Interviewer: Which surface of the target does this binder cover?

Designer: A mostly helical face of the cell division protein SepF from Fructilactobacillus sanfranciscensis, where exposed phenylalanines and small residues lie among charged side chains. The 85-residue minibinder covers it with its first and third helices. All structures and binding changes here are computed predictions, not laboratory measurements.

Interviewer: The target sequence is: MTENRIPDSQINIMEPRIFADAKSISNKLMSGNAVLIKMNNVQPATIRRIVDFLNGTVFAIDGSIQQIDEHVYLCAPKKFAIDGDVKQRFNKRLENKNDYSN

The starting binder is: QSAAERQLVALKYWKDMFAGLGPDSEEADKLFEAMEKKLKKALEDDDDFDEEEFKKYANQFMDFLEEAEEEEEAEEEEEEEEEEQ

Modelled complex:
């Protein structure tokens, strides 16, 4: 088993504080991962700059960015369905029966 | 529509954002031109542009944007102090 091989798609939860943090978010998206971005304690101007940059990244990869709460955004690359495929992949991983005797 | 078209639009977004943030940079202009030229060639040849090369340019581009952001924030703070005084 190769330890450096994991599923292609992950959801990352990130809390950027400054615009420079947008680089890490953009790299995750370009690598095929979704990112949930929590900016609860970030100034509105900085939020806008981060989102503006990420709009370019998302557009380049044919992905999406949605505001799901006042200071929370979900960015996903093209291969993610925002409401379906991510749940399906997680359920498949839970086949090992913690509460699956339903 | 095509990956190259989408990448070219993204480049335009970032170029406009950079122009609104701060001073001209010859290095940033060269990066924009190199990237734009390659993307337009891919469109003319009906080819896809290399995704890894796109990522490389995008990362260099973010470095220029970070520098410009820091300079704009400093200038805004100075303007606010002058108005209050």
């Amino acid at each position: 088993m190769t330890e450096n091989r994991i599923p292609d798609s992950q959801i990352n939860i990130m809390e950027p504080r400054i615009f420079a943090d947008a680089k890490s978010i953009s790299n995750k998206l370009m690598s095929g991962n979704a990112v949930l971005i929590k900016m609860n304690n970030v100034q509105p101007a900085t939020i806008r700059r981060i989102v503006d940059f990420l709009n370019g990244t998302v557009f380049a990869i044919d992905g999406s960015i949605q505001q799901i709460d006042e200071h929370v955004y979900l960015c996903a690359p093209k291969k993610f369905a925002i409401d379906g495929d991510v749940k399906q992949r997680f359920n498949k991983r839970l086949e090992n029966k913690n509460d699956y005797s339903n | 529509q095509s990956a190259a078209e989408r990448q070219l639009v993204a480049l335009k977004y970032w170029k406009d954002m950079f122009a609104g943030l701060g001073p001209d940079s010859e290095e940033a202009d060269k990066l924009f031109e190199a990237m734009e030229k390659k993307l337009k060639k891919a469109l003319e040849d009906d080819d896809d542009f290399d995704e890894e090369e796109f990522k490389k340019y995008a990362n260099q581009f973010m470095d220029f944007l970070e520098e410009a952001e820091e300079e704009e924030e400093a200038e805004e703070e100075e303007e606010e102090e002058e108005e209050e005084q």

What happens with A10K, at a first-helix alanine that rests on target G56 and A60?

Designer: It brings a large predicted loss, and the mutant cannot be placed reliably on the target. Alanine against glycine and alanine lets helices approach closely, probably leaving no room for lysine. The starting sequence remains the working design.

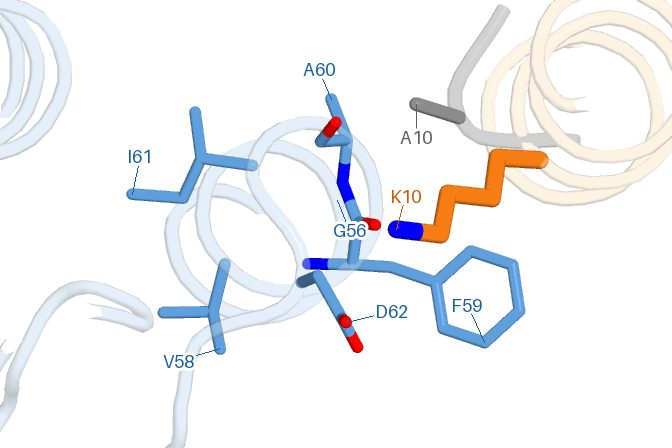
A10K near target G56, F59 and A60, with the old side chain gray, the new one orange and target residues blue. These views use one predicted model apiece and draw its polar contacts as dashes; the discussion ignores those that don't recur across predictions.

Interviewer: How about Q7S, K55Q, E66V and E76A? Binder Q7 grazes target A60. In the third helix, K55 touches target M30, E66 touches target F19 and A20, and E76 has no stable partner.

Designer: The set is predicted to be neutral and is not kept. Q55 adds hydrogen bonds to target N27, while V66 retains the old partners. Elsewhere, binder F18 replaces M17 against target F19 and F53, so gains and losses may cancel.

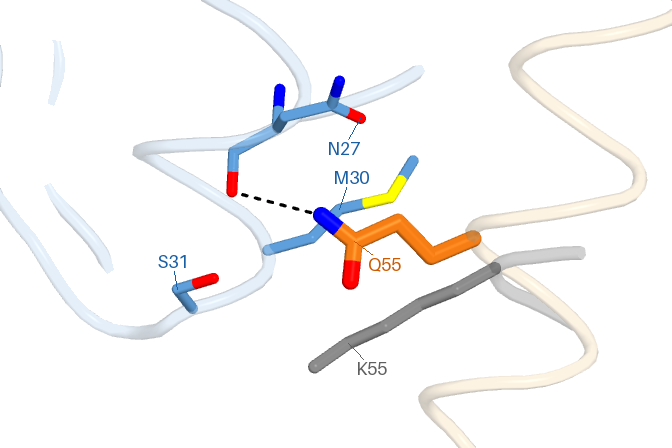
K55Q beside target N27, M30 and S31.

Interviewer: And W14S with E73Q? Binder W14 lies against target F53, G56 and T57 and hydrogen-bonds to the F53 backbone, while E73 makes no lasting contact.

Designer: This mutant is far inferior by the score, with no dependable binding arrangement. Losing the tryptophan is the likelier cause, since serine cannot cover the same surface.

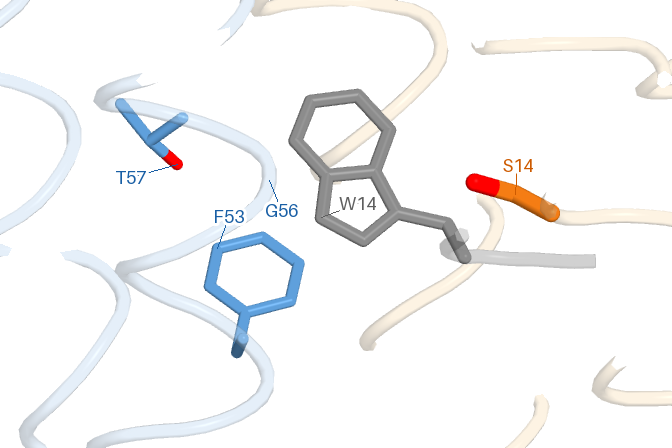
W14S beside target F53, G56 and T57.

Interviewer: What about R6F, M17Y, K55R and E72R? Binder R6 meets target A60 and D62, and M17 meets target F19, R49, D52 and F53. K55 touches target M30, and E72 brushes target R49.

Designer: Together they are expected to reduce affinity sharply. The modelled complex becomes too uncertain to show which substitution is responsible.

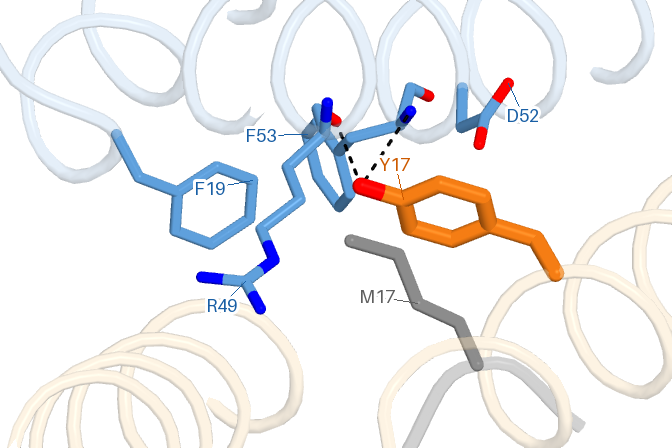
M17Y among target F19, R49, D52 and F53.

Interviewer: Suppose that methionine changes through M17Q, alongside E66M at the glutamate touching target F19 and A20?

Designer: That gives a predicted gain, and both enter the working design. Q17 only grazes target D52, and M66 rests on target A20. Binder F18 now packs against target F19 and D52, while binder Y13 hydrogen-bonds to target N55. The benefit may come from these neighbours settling in, though neither substitution is isolated.

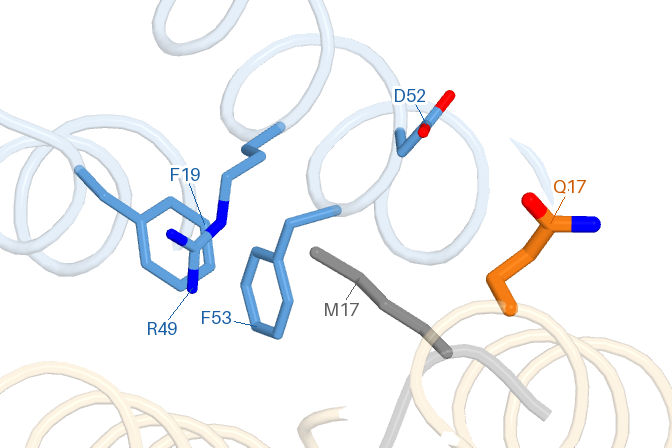
M17Q among target F19, R49, D52 and F53.

Interviewer: What follows from A3R, R6M, F54N and F61L? Binder A3 has no regular partner, R6 covers target F59, A60 and D62, F54 touches target A60, and F61 skims target F53.

Designer: They are predicted to be strongly deleterious, leaving no trustworthy placement. Replacing two phenylalanines might weaken the binder's core as well as its interface, but the effects cannot be separated.

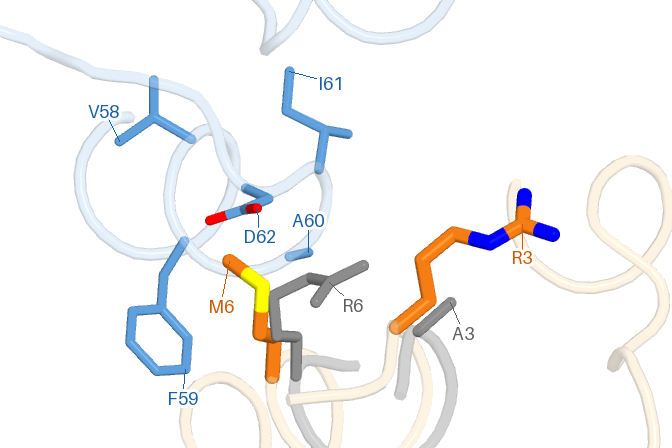
R6M and A3R near target F59, A60 and D62.

Interviewer: And Q1M with M62F? The binder's terminal Q1 brushes target F59, and third-helix M62 sits among target F19, A22, K23 and F53.

Designer: Predicted affinity is essentially unchanged, so neither is adopted. M1 settles against target F59, and F62 adds target A20 to the methionine's partners. Extra contacts do not guarantee a better prediction.

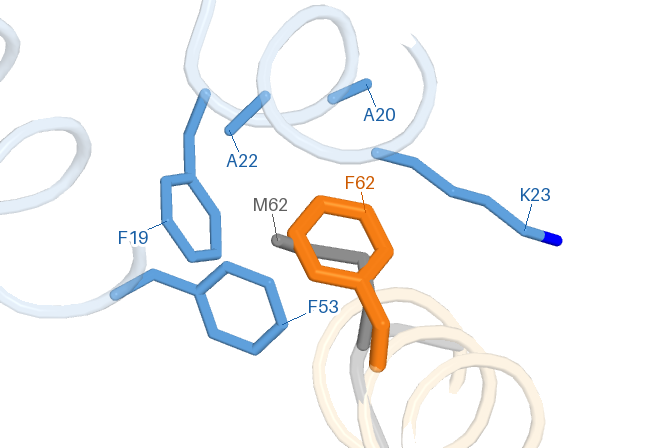
M62F among target F19, A20, A22, K23 and F53.

Interviewer: What if M62F comes with A58V, M66N and E84N? Binder A58 scarcely reaches target M30 and F53, M66 touches target A20, and E84 has no steady partner.

Designer: This combination is expected to enhance affinity, and all four carry forward. V58 packs against target M30, F62 again reaches target A20, and N66 touches target F19 while hydrogen-bonding to the A20 backbone. Binder Y13 loses its bond to target N55. Since M62F brings no gain alongside Q1M, the fuller packing of valine or the asparagine's bond may matter here.

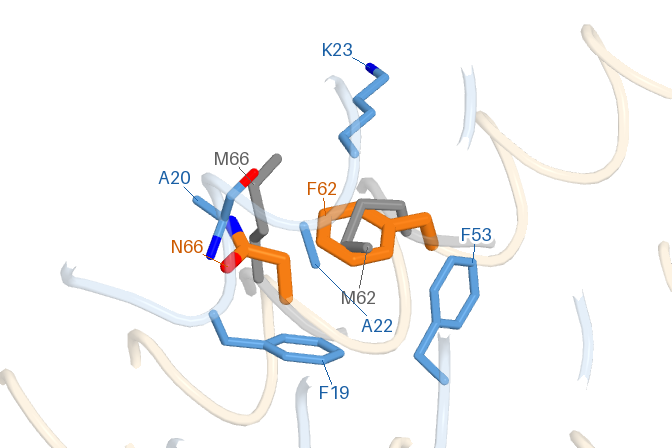
M62F and M66N beside target F19, A20, A22, K23 and F53.

Interviewer: How does F62D fare, replacing the ring that contacts target F19, A20, A22, K23 and F53?

Designer: The predicted loss is large, and no credible complex emerges. Although target K23 offers a positive charge, the patch is largely nonpolar. Aspartate probably sacrifices packing and is costly to remove from water.

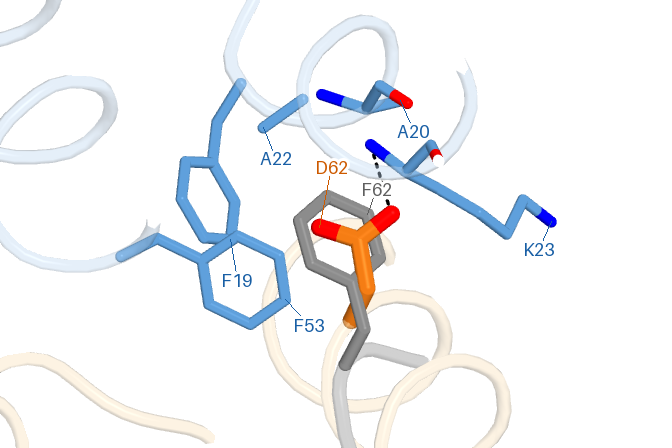
F62D among target F19, A20, A22, K23 and F53.

Interviewer: Further along that helix, binder E69 touches target F19 and forms a salt bridge with target R49. What does E69N do?

Designer: It is superior by the score and joins the working design. N69 still touches target F19 and now hydrogen-bonds to R49. A shorter, neutral amide may sit more comfortably beside the aromatic ring while still engaging the arginine.

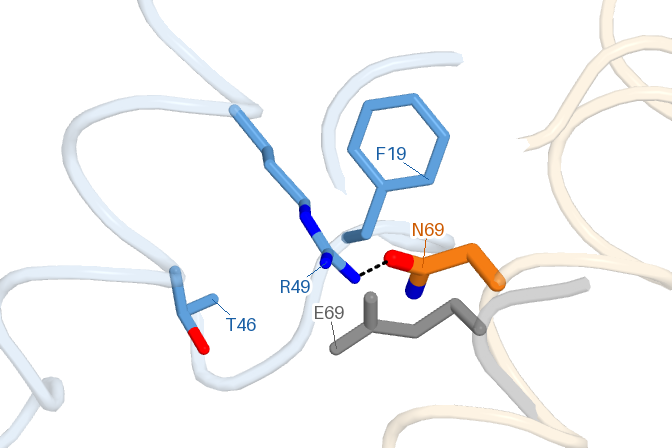
E69N near target F19, T46 and R49.

Interviewer: What about F62T with E73F? Binder F62 fills the patch between target F19 and F53, while E73 only skims target F19, T46 and R49.

Designer: The pair is predicted to be deleterious. T62 retains only target F53, and binder N66 and N69 lose target F19. F73 reaches target F19 and R49, and binder E76 gains a salt bridge to that arginine, but these apparently cannot replace the ring at 62.

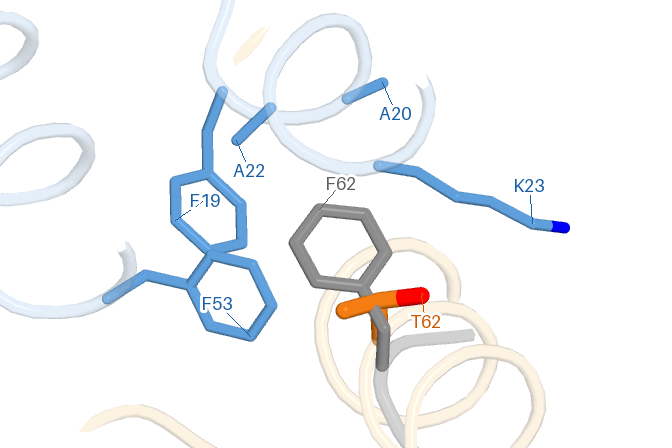
F62T among target F19, A20, A22, K23 and F53.

Interviewer: Consider A10V, Q17R, V58M and E70M. Binder A10 faces target G56 and A60, Q17 hydrogen-bonds to target D52, V58 touches target M30, and E70 grazes target A20.

Designer: That mutant is inferior by the score. V10 adds target F59, M58 adds target S26 and F53, and M70 has no stable contact. R17 forms a salt bridge with target D52 but approaches the like charge of target R48. Repulsion or crowding could outweigh the additions.

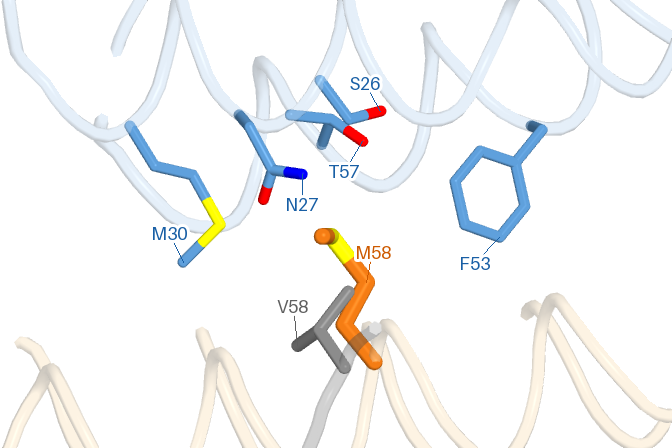
V58M near target S26, M30 and F53.

Interviewer: And L21F, at a binder loop residue leaning on target R49?

Designer: It is predicted to be neutral, and leucine stays. Phenylalanine meets the same arginine, apparently with no advantage from its ring.

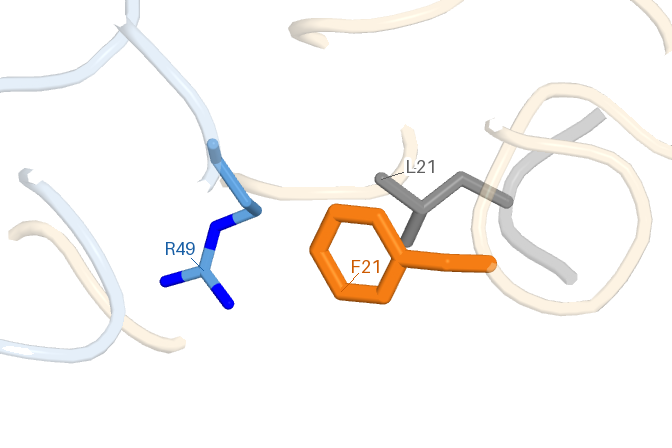
L21F beside target R49.

Interviewer: What happens with Q7S and W14L? Binder Q7 lightly touches target A60, and W14 still spans target F53, G56 and T57.

Designer: They are expected to reduce affinity greatly. L14 keeps target F53 and G56 but loses T57 and the backbone hydrogen bond. Binder Y13 and Q17 also lose their bonds to target D52. Q7S appears in an earlier neutral mutant, so the likely lesson is that hydrophobicity alone cannot replace tryptophan's breadth and ring NH.

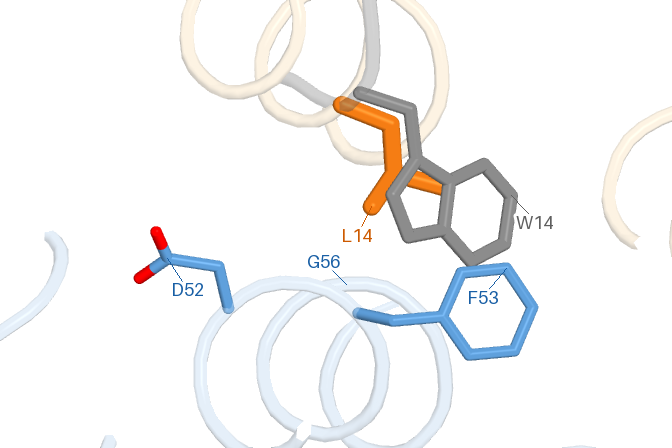
W14L beside target D52, F53 and G56.

Interviewer: How about F62R, at the ring lying between target F19, K23 and F53?

Designer: A large predicted loss follows, with the binder's position unresolved. Arginine probably suffers from placing charge in a nonpolar patch, close to target K23. Neither charge tried here appears to suit it.

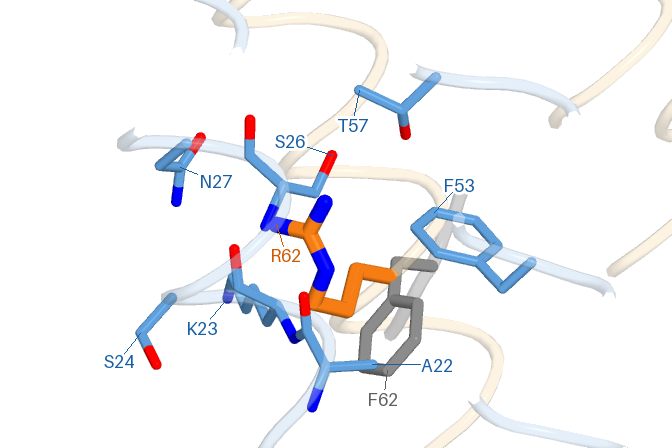
F62R near target A22, K23, S26 and F53.

Interviewer: And K55I with E80A? Binder K55 touches target N27 and M30 and hydrogen-bonds to target S31, while E80 hydrogen-bonds to target Q43.

Designer: The pair is predicted to be beneficial, and both are kept. I55 rests on target M30, A80 has no lasting contact, and binder L65 gains target F19. Exposed hydrogen bonds compete with water, so losing them may cost little, while isoleucine plausibly suits the methionine. Neither substitution can take sole credit.

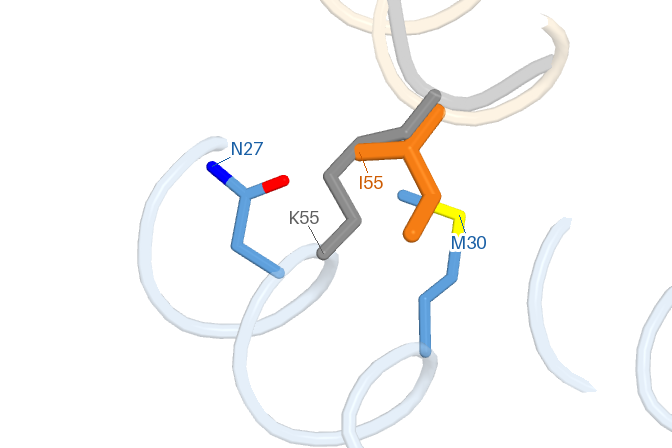
K55I beside target N27 and M30.

Interviewer: What about Y13M with L21F? Binder Y13 lies along target D52, N55 and G56, hydrogen-bonding to the D52 backbone, and L21 touches target R49.

Designer: The result is a predicted loss. M13 trades target D52 for F59, binder Q17 loses its bond to D52, and F21 scarcely reaches target R49. Given the earlier neutrality of L21F, tyrosine's removal is the likelier cause.

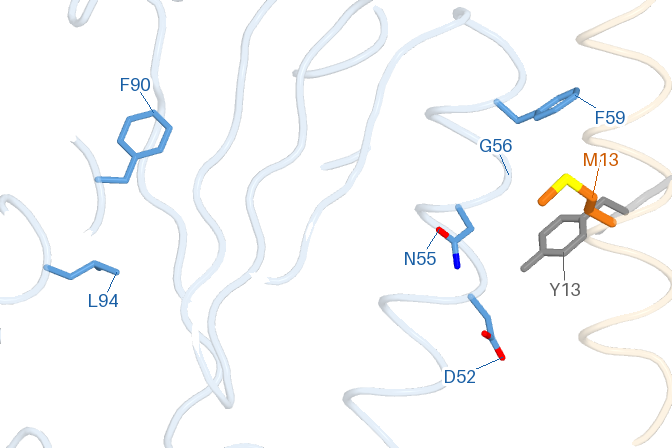
Y13M near target D52, N55, G56 and F59.

Interviewer: And Q1M with E81S, at opposite ends of the binder, where neither residue holds a target contact?

Designer: They are expected to reduce affinity. M1 reaches target F59 and S81 stays unengaged, while binder E72 loses its salt bridge to target R49. That may contribute, but the contacts offer no clear explanation.

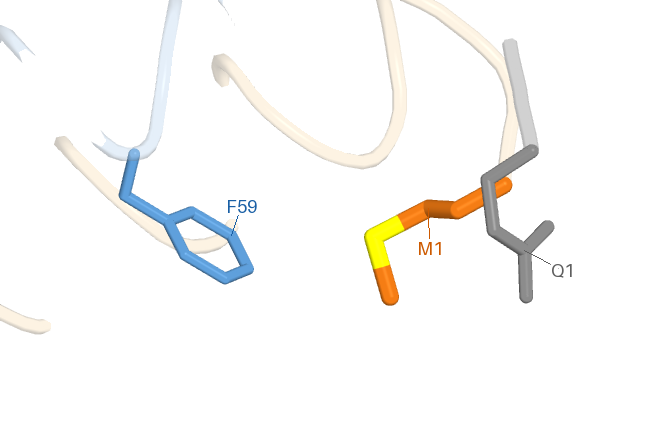
Q1M beside target F59.

Interviewer: Which design comes out best overall?

Designer: The working design carrying M17Q, K55I, A58V, M62F, E66N, E69N, E80A and E84N. It is far superior to the start by the score, and its interface is predicted with confidence.

Its sequence is: QSAAERQLVALKYWKDQFAGLGPDSEEADKLFEAMEKKLKKALEDDDDFDEEEFIKYVNQFFDFLNEANEEEEAEEEEEAEEENQ

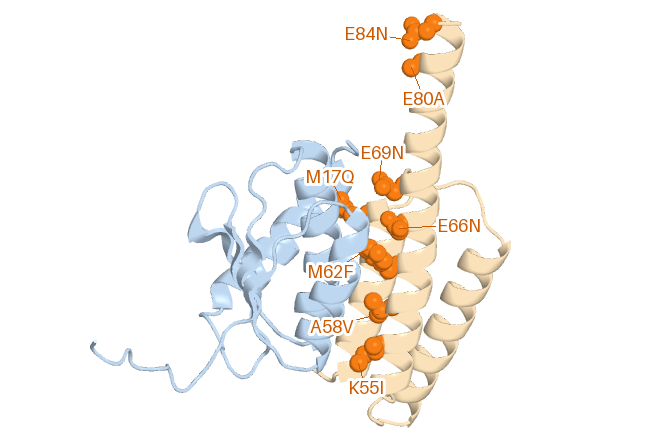
The final complex, with the target pale blue, the binder pale orange and side chains that differ from the start as orange spheres.

Interviewer: So what does this target want from a binder?

Designer: On the binder's first helix, the predictions favor a small A10 against target G56 and A60, and W14 for broad packing and a bond to the target F53 backbone. Y13 and Q17 supply hydrogen bonds to target D52, while aromatic F18 covers target F19 and F53.

On the third helix, they favor a large nonpolar residue at 62, here phenylalanine, between target F19 and F53, supported by L65. Hydrophobic F54, I55 and V58 surround target M30, and neutral N66 and N69 border target F19, although only E69N shows its benefit in isolation. Binder D63 and E72 provide salt bridges to target K23 and R49.

The predictions argue against lysine at binder position 10, charge at 62, and smaller replacements for the rings at 13, 14 and 62. New contacts at the edge do not appear to repay lost packing at the centre.